# An antibody Fv against a peptidyl-prolyl isomerase

We start with an antibody Fv modelled with loops from both chains against a peptidyl-prolyl cis-trans isomerase from Bacteroidota.

Starting design: VH: QVQLVQSGAEVKKPGASVKVSCKASGYIFTKYYIHWVRQAPGQGLEWMGYIVPSDGKTNYHQNFKDRVTMTRDTSISTAYMELSRLRSDDTAVYYCARSPIYFFEHHALDPWGQGTTVTVSS VL: DIVMSQSPSSLSASVGDRVTITCKSSQSIYDDLDDDYRLAWYQQKPGKSPKLLIYWADILESGVPDRFSGSGSGTDFTLTISSLQPEDFATYYCQQSESGITFGQGTKLEIK

Target: MSGKIEAQKTAGAAFMAENISKPGVKELPGGIQYEVIKEGTGAMPLVSESVKAHYKGTLLDGKEFDNSFKRGQPFTAPLRALIKGWQVALPMMKEGSHWRLWIPSDLAYGDRGAGNDIPGGATLVFEVELLEVVK

Co-folded model of the target and the binder:
């Protein structure tokens, strides 16, 4: 079991080492990387606030584990209730922004993984559209 | 509206089995754990275990591991809990409840089903 | 199992009072991954299912009145009701989810 987790972490680290060199890719605290697809003009949320957002989540190989766009319904939640990587990244986003995020496992689901789709140690890819900062 | 609706009350004799159903609606059934929690009359809450609906994997509390079976049918968004070799001290209200697998993982339970009273008496 | 000990077992109070209920875990329930405590609080009225009030020790569930608040760190946690209302008379449970799930034994809040 730990060998599979270490393989996931190793693959993620290798991907991120190459990915940071791509044009437009920038880094955030904790080793998160991001790319701006669309820059918004509104307020930036505080970690203490709630957000309304659309998102698509995939593994590095492109396998999708969740997609609010397919449901046609964005979510609304307090930032403190979301995975740590979102708590770091979304406060850097202006309302109206659409970013791509690469989130290392220790800021996502760690060694536990989630359900059947996210193995332990997985680096995750999100597209996030920040629709509203809910005051 | 997110809802968990459980099967009706049961009266059983010692040594029998009971199977309680929990039908989910208003959300994607496979994106949430289903937990089972019981409450004996006048007592607190006792967690029995959970099931992952997408693959049927379970995590049972050791006190129930040899007597409980949790299953589900994803085609009708329904979870089941079966408790065998019933004793009088299994008399309780049995609840199902959910917690998120993805995104909001915290194993806080919301919502709860309405509860199913199981009475074990000779 | 992580044991959750609530205090007091029962409490009488008047409408308008500030009430605190405590919960102590037998070991740390801090989750290094989320940098937070895996603790929840529930309200249960007679004949009804429990209702989630607070998760992650201090995040108020949607639709729960802001007179409810949670706090704590380490092994010691509190639920506070800042100004008690008639509908708040119930039994309250804490719950940890760091290792399996265990509940406190409950605190019954009664009208004085």
């Amino acid at each position: 079991m730990s060998g599979k987790i270490e393989a996931q972490k190793t693959a993620g680290a290798a991907f991120m080492a190459e990915n940071i060199s791509k044009p437009g890719v920038k880094e955030l605290p904790g080793g998160i990387q991001y790319e701006v697809i669309k820059e918004g003009t509104g307020a930036m949320p505080l970690v203490s606030e709630s957000v309304k957002a659309h998102y698509k989540g995939t593994l590095l190989d492109g396998k999708e584990f969740d997609n609010s766009f397919k449901r046609g319904q964005p979510f609304t939640a307090p930032l403190r209730a979301l995975i740590k990587g979102w708590q770091v990244a979304l406060p850097m986003m202006k309302e109206g922004s659409h970013w791509r995020l690469w989130i290392p496992s220790d800021l996502a689901y760690g060694d536990r993984g989630a359900g059947n789709d996210i193995p332990g140690g997985a680096t995750l890819v999100f597209e996030v559209e920040l629709l509203e900062v809910v005051k | 509206q997110v809802q968990l609706v459980q099967s009706g009350a049961e009266v059983k004799k010692p040594g029998a089995s009971v199977k309680v159903s929990c039908k989910a609606s208003g959300y994607i059934f496979t994106k949430y754990y289903i937990h089972w929690v019981r409450q004996a009359p006048g007592q607190g809450l006792e967690w029995m275990g959970y099931i992952v609906p997408s693959d049927g994997k379970t995590n049972y509390h050791q006190n129930f591991k040899d007597r409980v079976t949790m299953t589900r049918d994803t085609s009708i968004s329904t979870a089941y809990m079966e408790l065998s070799r019933l004793r009088s001290d299994d008399t309780a209200v049995y609840y199902c409840a959910r917690s998120p697998i993805y995104f909001f993982e915290h194993h806080a339970l919301d919502p709860w089903g309405q509860g199913t009273t199981v009475t074990v008496s000779s | 199992d992580i044991v959750m000990s609530q205090s007091p077992s029962s409490l009488s109070a008047s409408v308008g009072d500030r009430v605190t209920i405590t919960c102590k875990s037998s070991q740390s329930i801090y989750d290094d991954l989320d940098d937070d405590y895996r603790l929840a609080w529930y309200q249960q009225k007679p004949g009804k299912s429990p209702k989630l009030l607070i998760y992650w020790a201090d995040i108020l569930e949607s639709g729960v009145p802001d007179r409810f608040s949670g706090s704590g760190s380490g092994t010691d946690f509190t639920l506070t009701i800042s100004s008690l209302q008639p509908e708040d008379f119930a039994t309250y449970y804490c719950q940890q989810s760091e290792s399996g799930i265990t509940f406190g034994q409950g605190t019954k809040l009664e009208i004085k």

Numbering runs sequentially along each chain, and antibody residues are marked heavy or light. At the centre, CDR-H3 sets heavy Phe103 against target Tyr55, Leu82 and Trp86. Alongside, light-chain aspartates form salt bridges with target Arg80, Lys84 and Arg112.

Every structure and binding verdict here comes from computation rather than experiment. Each variant is built on the running best and compared with it.

## Heavy CDR1 and CDR3, with their light-chain neighbours

We begin with heavy Lys31Asn, at a lysine that hydrogen-bonds to the backbone of target Phe65. The predicted verdict is reduced binding, so we keep the starting design. The variant has no reliable pose, which leaves loss of that bond as only a possible cause.

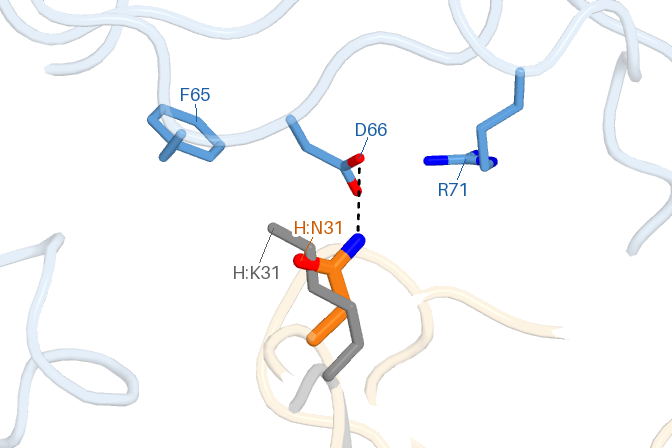
Heavy Lys31Asn beside target Phe65, Asp66 and Arg71, with the old side chain gray, the new one orange and target residues blue. These views use one predicted model apiece and draw its polar contacts as dashes; the description keeps to bonds found in a majority of the models.

Next comes heavy Phe103Leu/light Ile59Pro. The phenylalanine occupies the central hydrophobic pocket, and the isoleucine lies against target Arg80 and Ala81. This binder is predicted to engage the target less tightly than the running best does. Its placement is uncertain, and we cannot separate the two replacements.

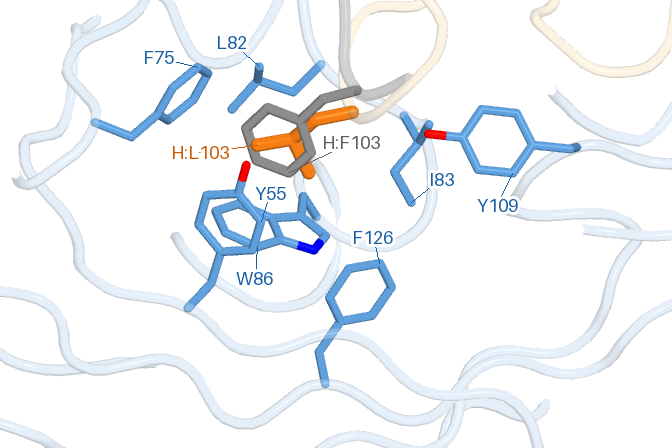
Heavy Phe103Leu among target Tyr55, Phe75, Leu82 and Trp86.

Now take heavy Phe104Thr/light Asp34Phe. The phenylalanine rests on target Ala77, Ala81 and Leu82, while the aspartate only grazes target Lys84. Against the running best, the pair computes as stronger, and we carry both forward. Heavy Thr104 still meets target Ala81 and Leu82, light Phe34 covers target Leu82 and Ile83, and light Trp56 reaches target Ala81. The added hydrophobic contact may help, though either replacement could be responsible.

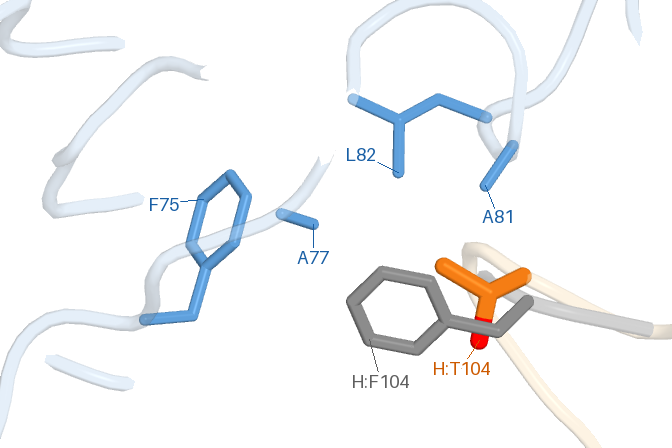
Heavy Phe104Thr near target Ala77, Ala81 and Leu82.

Consider heavy Ile28Leu/heavy Tyr102Lys/light Ile59Asp. Heavy Ile28 touches target Arg71, and light Ile59 touches target Arg80 and Ala81. The tyrosine lies against target Ala114, Asp117 and Ile118, hydrogen-bonding to the aspartate. On this prediction, the combination would make binding far weaker. No dependable pose emerges, but putting charges at two packing positions may be costly.

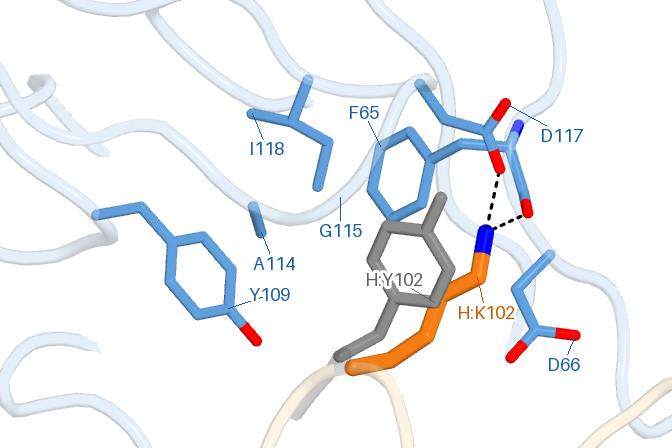
Heavy Tyr102Lys near target Ala114, Asp117 and Ile118.

Heavy Ile28Thr changes only the isoleucine leaning on target Arg71. Compared with the running best, it produces roughly equivalent predicted binding, and we keep isoleucine. Threonine hardly reaches the arginine, suggesting that this contact matters little.

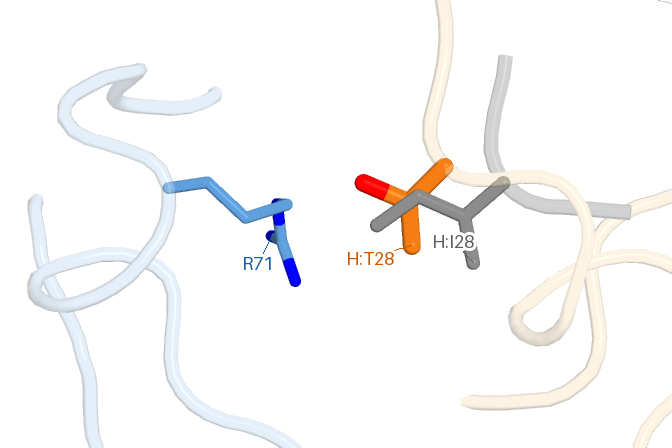
Heavy Ile28Thr beside target Arg71.

What about heavy Phe103Asp? The ring now contacts target Tyr55, Phe75, Leu82 and Trp86, while its backbone hydrogen-bonds to target Ile83 and Tyr109. Modelled binding under this replacement is impaired. Aspartate merely brushes target Tyr55, Arg71 and Leu82, and heavy Thr104 loses its packing against that leucine. A short, charged side chain probably suits this greasy pocket poorly.

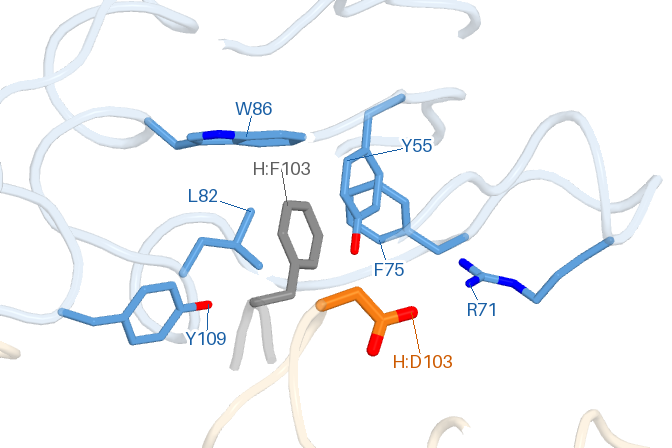
Heavy Phe103Asp among target Tyr55, Phe75, Leu82 and Trp86.

## Light CDR1 and CDR2

On the light chain, we try Leu33Tyr/Phe34Leu/Asp58Lys. The leucine touches target Asp106, Tyr109 and Gly110, the phenylalanine covers target Leu82 and Ile83, and the aspartate pairs with target Arg80. The computed verdict is greatly reduced binding. We have no trustworthy pose, but a lysine facing that arginine could turn attraction into repulsion, and the other replacements may contribute.

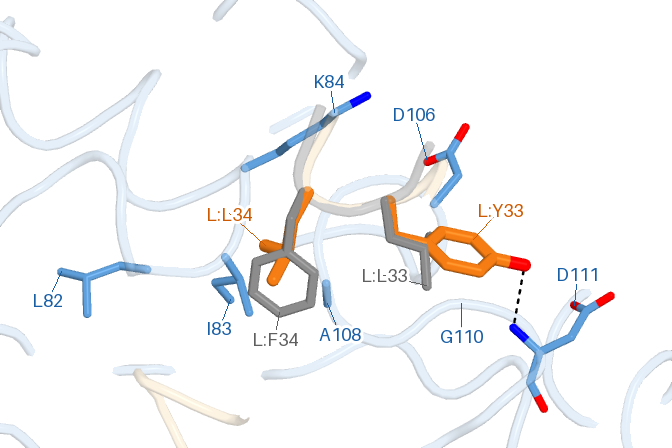
Light Leu33Tyr/Phe34Leu near target Leu82, Ile83, Asp106 and Gly110.

## Around target Asn116 and Asp117

Heavy Ser54Gln replaces a serine hydrogen-bonded to target Asn116. This binder is expected to engage about as tightly as the running best, so serine stays. Glutamine bonds to target Asp117 instead, while heavy Ile101 and Tyr102 lose some packing. The exchanges appear to balance.

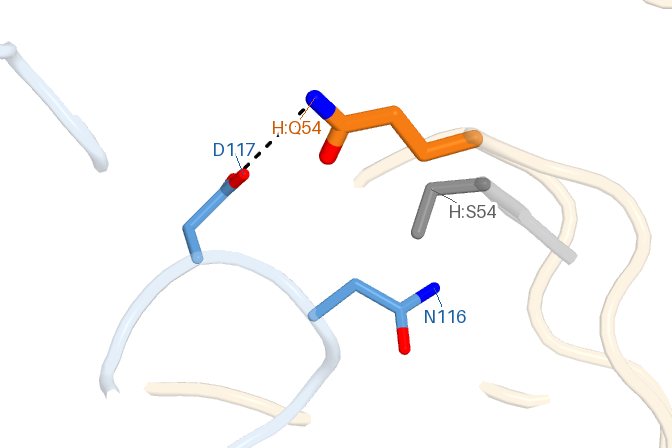
Heavy Ser54Gln beside target Asn116 and Asp117.

Heavy Tyr102Met removes the ring lying against target Ala114, Asp117 and Ile118, along with its hydroxyl. Against the running best, the prediction is about equivalent, and tyrosine stays. Methionine nestles against target Phe65 and Ile118, so hydrophobic contact can apparently stand in for the bond to target Asp117.

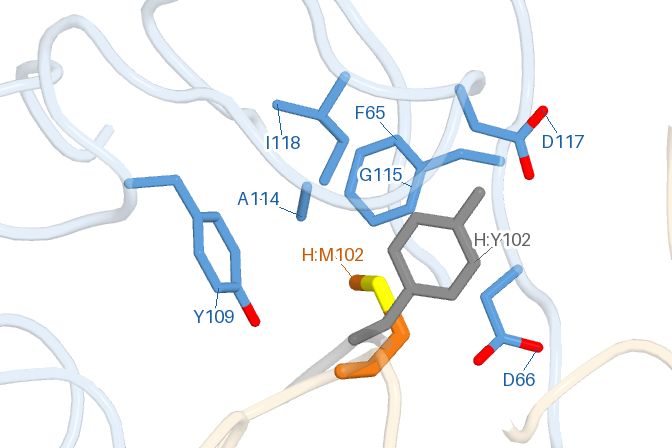
Heavy Tyr102Met near target Phe65, Asp117 and Ile118.

## Light CDR1 and the target's basic residues

Light Asp36Gln neutralizes a residue salt-bridged to target Arg80. On this prediction, it would make binding stronger, and it joins the running best. Glutamine hydrogen-bonds to that arginine's backbone. Further bonds link heavy Thr104 and light Trp56 to the backbone of target Ala81, and the backbone of light Asp32 to target Lys84. This network plausibly outweighs the lost charge pair.

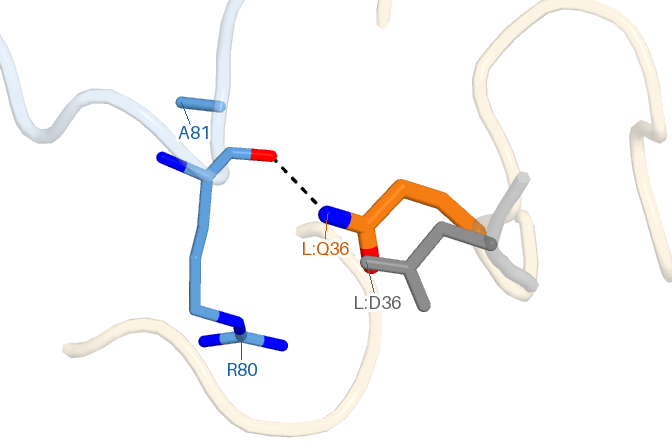
Light Asp36Gln beside target Arg80 and Ala81.

Light Asp31Gln makes the same exchange at the salt bridge with target Arg112. Compared with the running best, it produces looser modelled binding. Glutamine scarcely meets the arginine, and the bond from light Asp32 to target Lys84 disappears. Here nothing seems to compensate for the missing charge.

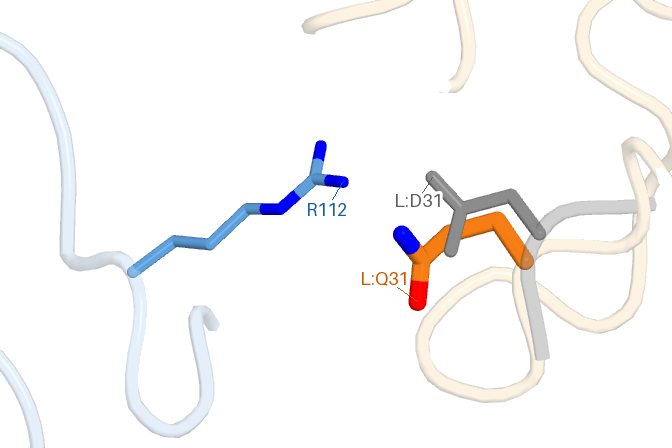
Light Asp31Gln beside target Arg112.

Light Asp35Tyr replaces an aspartate that both lies against target Lys84 and pairs with its charge. Predicted binding is impaired. Tyrosine keeps the packing, but the salt bridge goes, as does the bond from light Asp32. Contact alone, it seems, is less use to this lysine than an opposite charge.

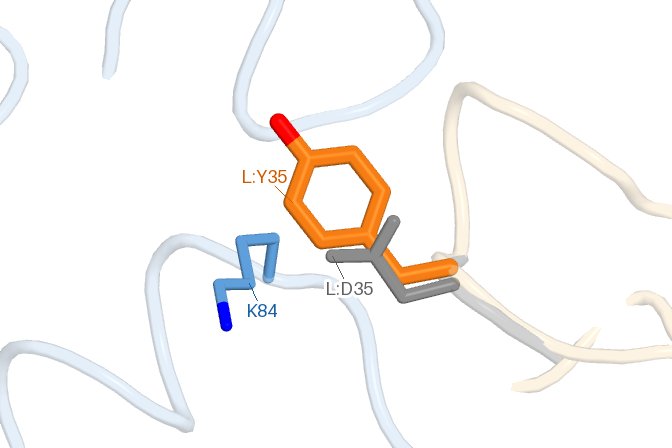
Light Asp35Tyr beside target Lys84.

## The central pocket and its rim

Back on the heavy chain, take Ser54Asn/Tyr102Pro/Phe103Arg. The serine bonds to target Asn116, the tyrosine bonds to target Asp117, and the phenylalanine now contacts target Tyr55, Phe75, Trp86 and Phe126. The predicted verdict is sharply reduced binding. Asparagine and proline make only glancing contacts. Arginine hydrogen-bonds to target Tyr55, but misses target Trp86 and Phe126 and brings its charge near target Arg71. Lost packing and repulsion probably combine, in shares we cannot assign.

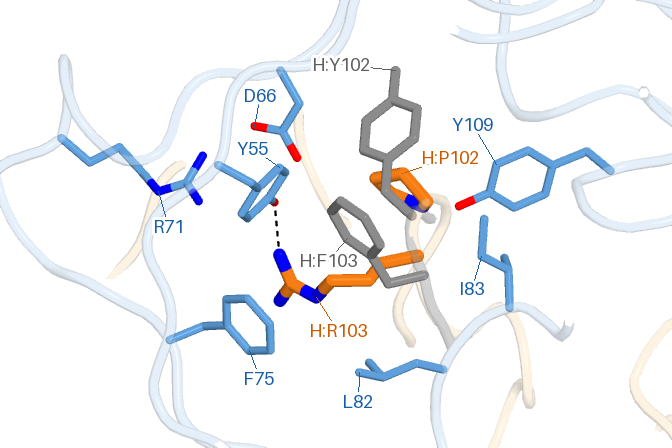
Heavy Tyr102Pro/Phe103Arg near target Tyr55, Arg71, Phe75 and Tyr109.

Next is heavy Ser54Arg/light Arg38Trp. The serine bonds to target Asn116, and light Arg38 sits near the like charge of target Arg112. This binder is modelled to engage less tightly than the running best. Locally things look attractive: heavy Arg54 forms a salt bridge with target Asp117, and light Trp38 rests on target Arg112. The cost may lie elsewhere, since heavy Phe103 loses its bond to target Ile83 and its contact with target Phe126, and heavy Thr104 loses its bond to target Ala81.

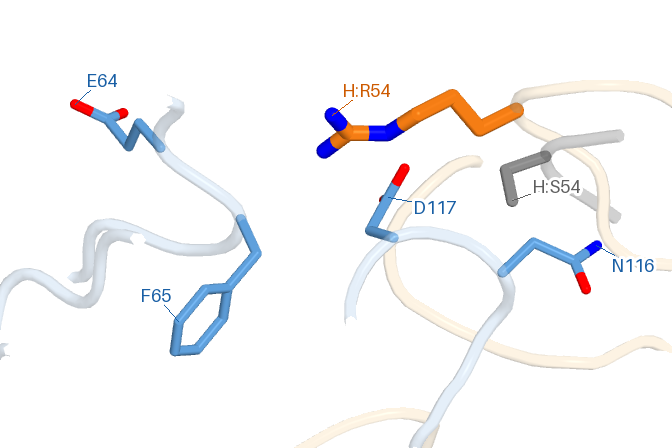
Heavy Ser54Arg near target Asn116 and Asp117.

Now consider heavy Ile28Thr/Lys31Asn/Phe103Leu. The isoleucine touches target Arg71, the lysine meets target Phe65 and Asp66, and the phenylalanine fills the pocket. Against the running best, this combination computes as far stronger, and we keep all three. Threonine skims target Arg71, and asparagine hydrogen-bonds to target Asp66. Leucine preserves the pocket contacts and backbone bonds while adding packing against target Ile83. Heavy Tyr33 also engages target Gly115.

Recall that, in earlier predictions, heavy Ile28Thr was neutral, heavy Lys31Asn was weaker, and heavy Phe103Leu was weaker when paired with light Ile59Pro. The effects probably depend on their surroundings, and no single replacement can take the credit.

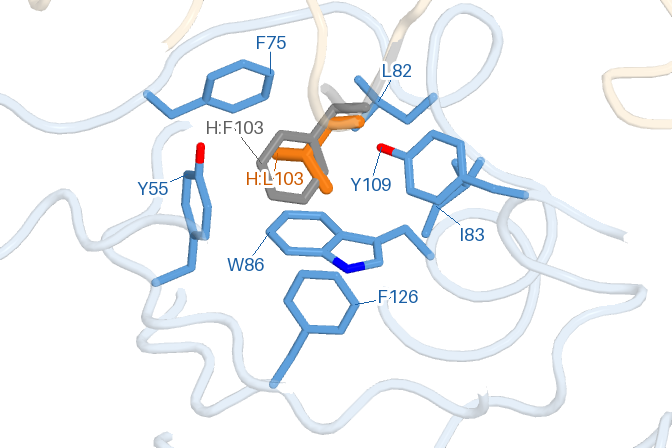
Heavy Phe103Leu among target Tyr55, Phe75, Ile83, Trp86 and Phe126.

## The whole interface

That variant is our overall best, predicted to bind far better than the start, with a confidently modelled interface. It carries heavy Ile28Thr/Lys31Asn/Phe103Leu/Phe104Thr and light Asp34Phe/Asp36Gln.

Its sequence: VH: QVQLVQSGAEVKKPGASVKVSCKASGYTFTNYYIHWVRQAPGQGLEWMGYIVPSDGKTNYHQNFKDRVTMTRDTSISTAYMELSRLRSDDTAVYYCARSPIYLTEHHALDPWGQGTTVTVSS VL: DIVMSQSPSSLSASVGDRVTITCKSSQSIYDDLFDQYRLAWYQQKPGKSPKLLIYWADILESGVPDRFSGSGSGTDFTLTISSLQPEDFATYYCQQSESGITFGQGTKLEIK

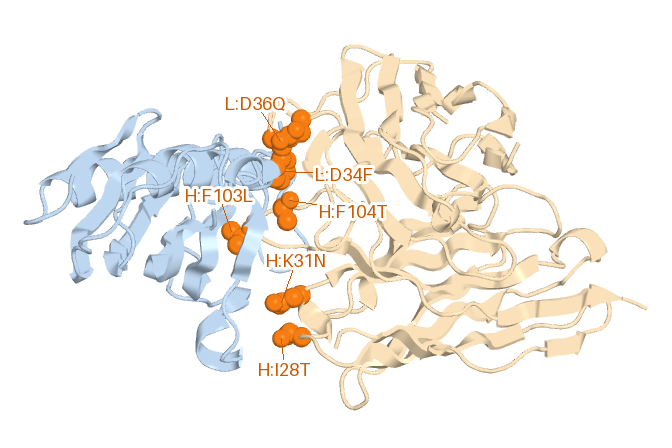
The whole final complex, with the target pale blue, the binder pale orange and side chains that differ from the start as orange spheres.

So what does this target want? The predictions favor a hydrophobic side chain at heavy 103, leucine in the best design, with its backbone bonded to target Ile83 and Tyr109. Heavy 102 accepts tyrosine or methionine against target Ile118. The favored combination also puts light Phe34 and heavy Thr104 against target Leu82, and heavy Asn31 beside target Asp66.

Around the rim, the predictions favor aspartates at light 31 and 35, facing target Arg112 and Lys84, but neutral glutamine at light 36, bonding to the backbone of target Arg80. Light Leu33, Asp58 and Ile59 seem worth retaining, although they are changed only in combinations.

The predictions argue against charge in the central pocket, against combinations placing lysine or proline at heavy 102, and against gaining rim contacts at the expense of CDR-H3's hold on the target.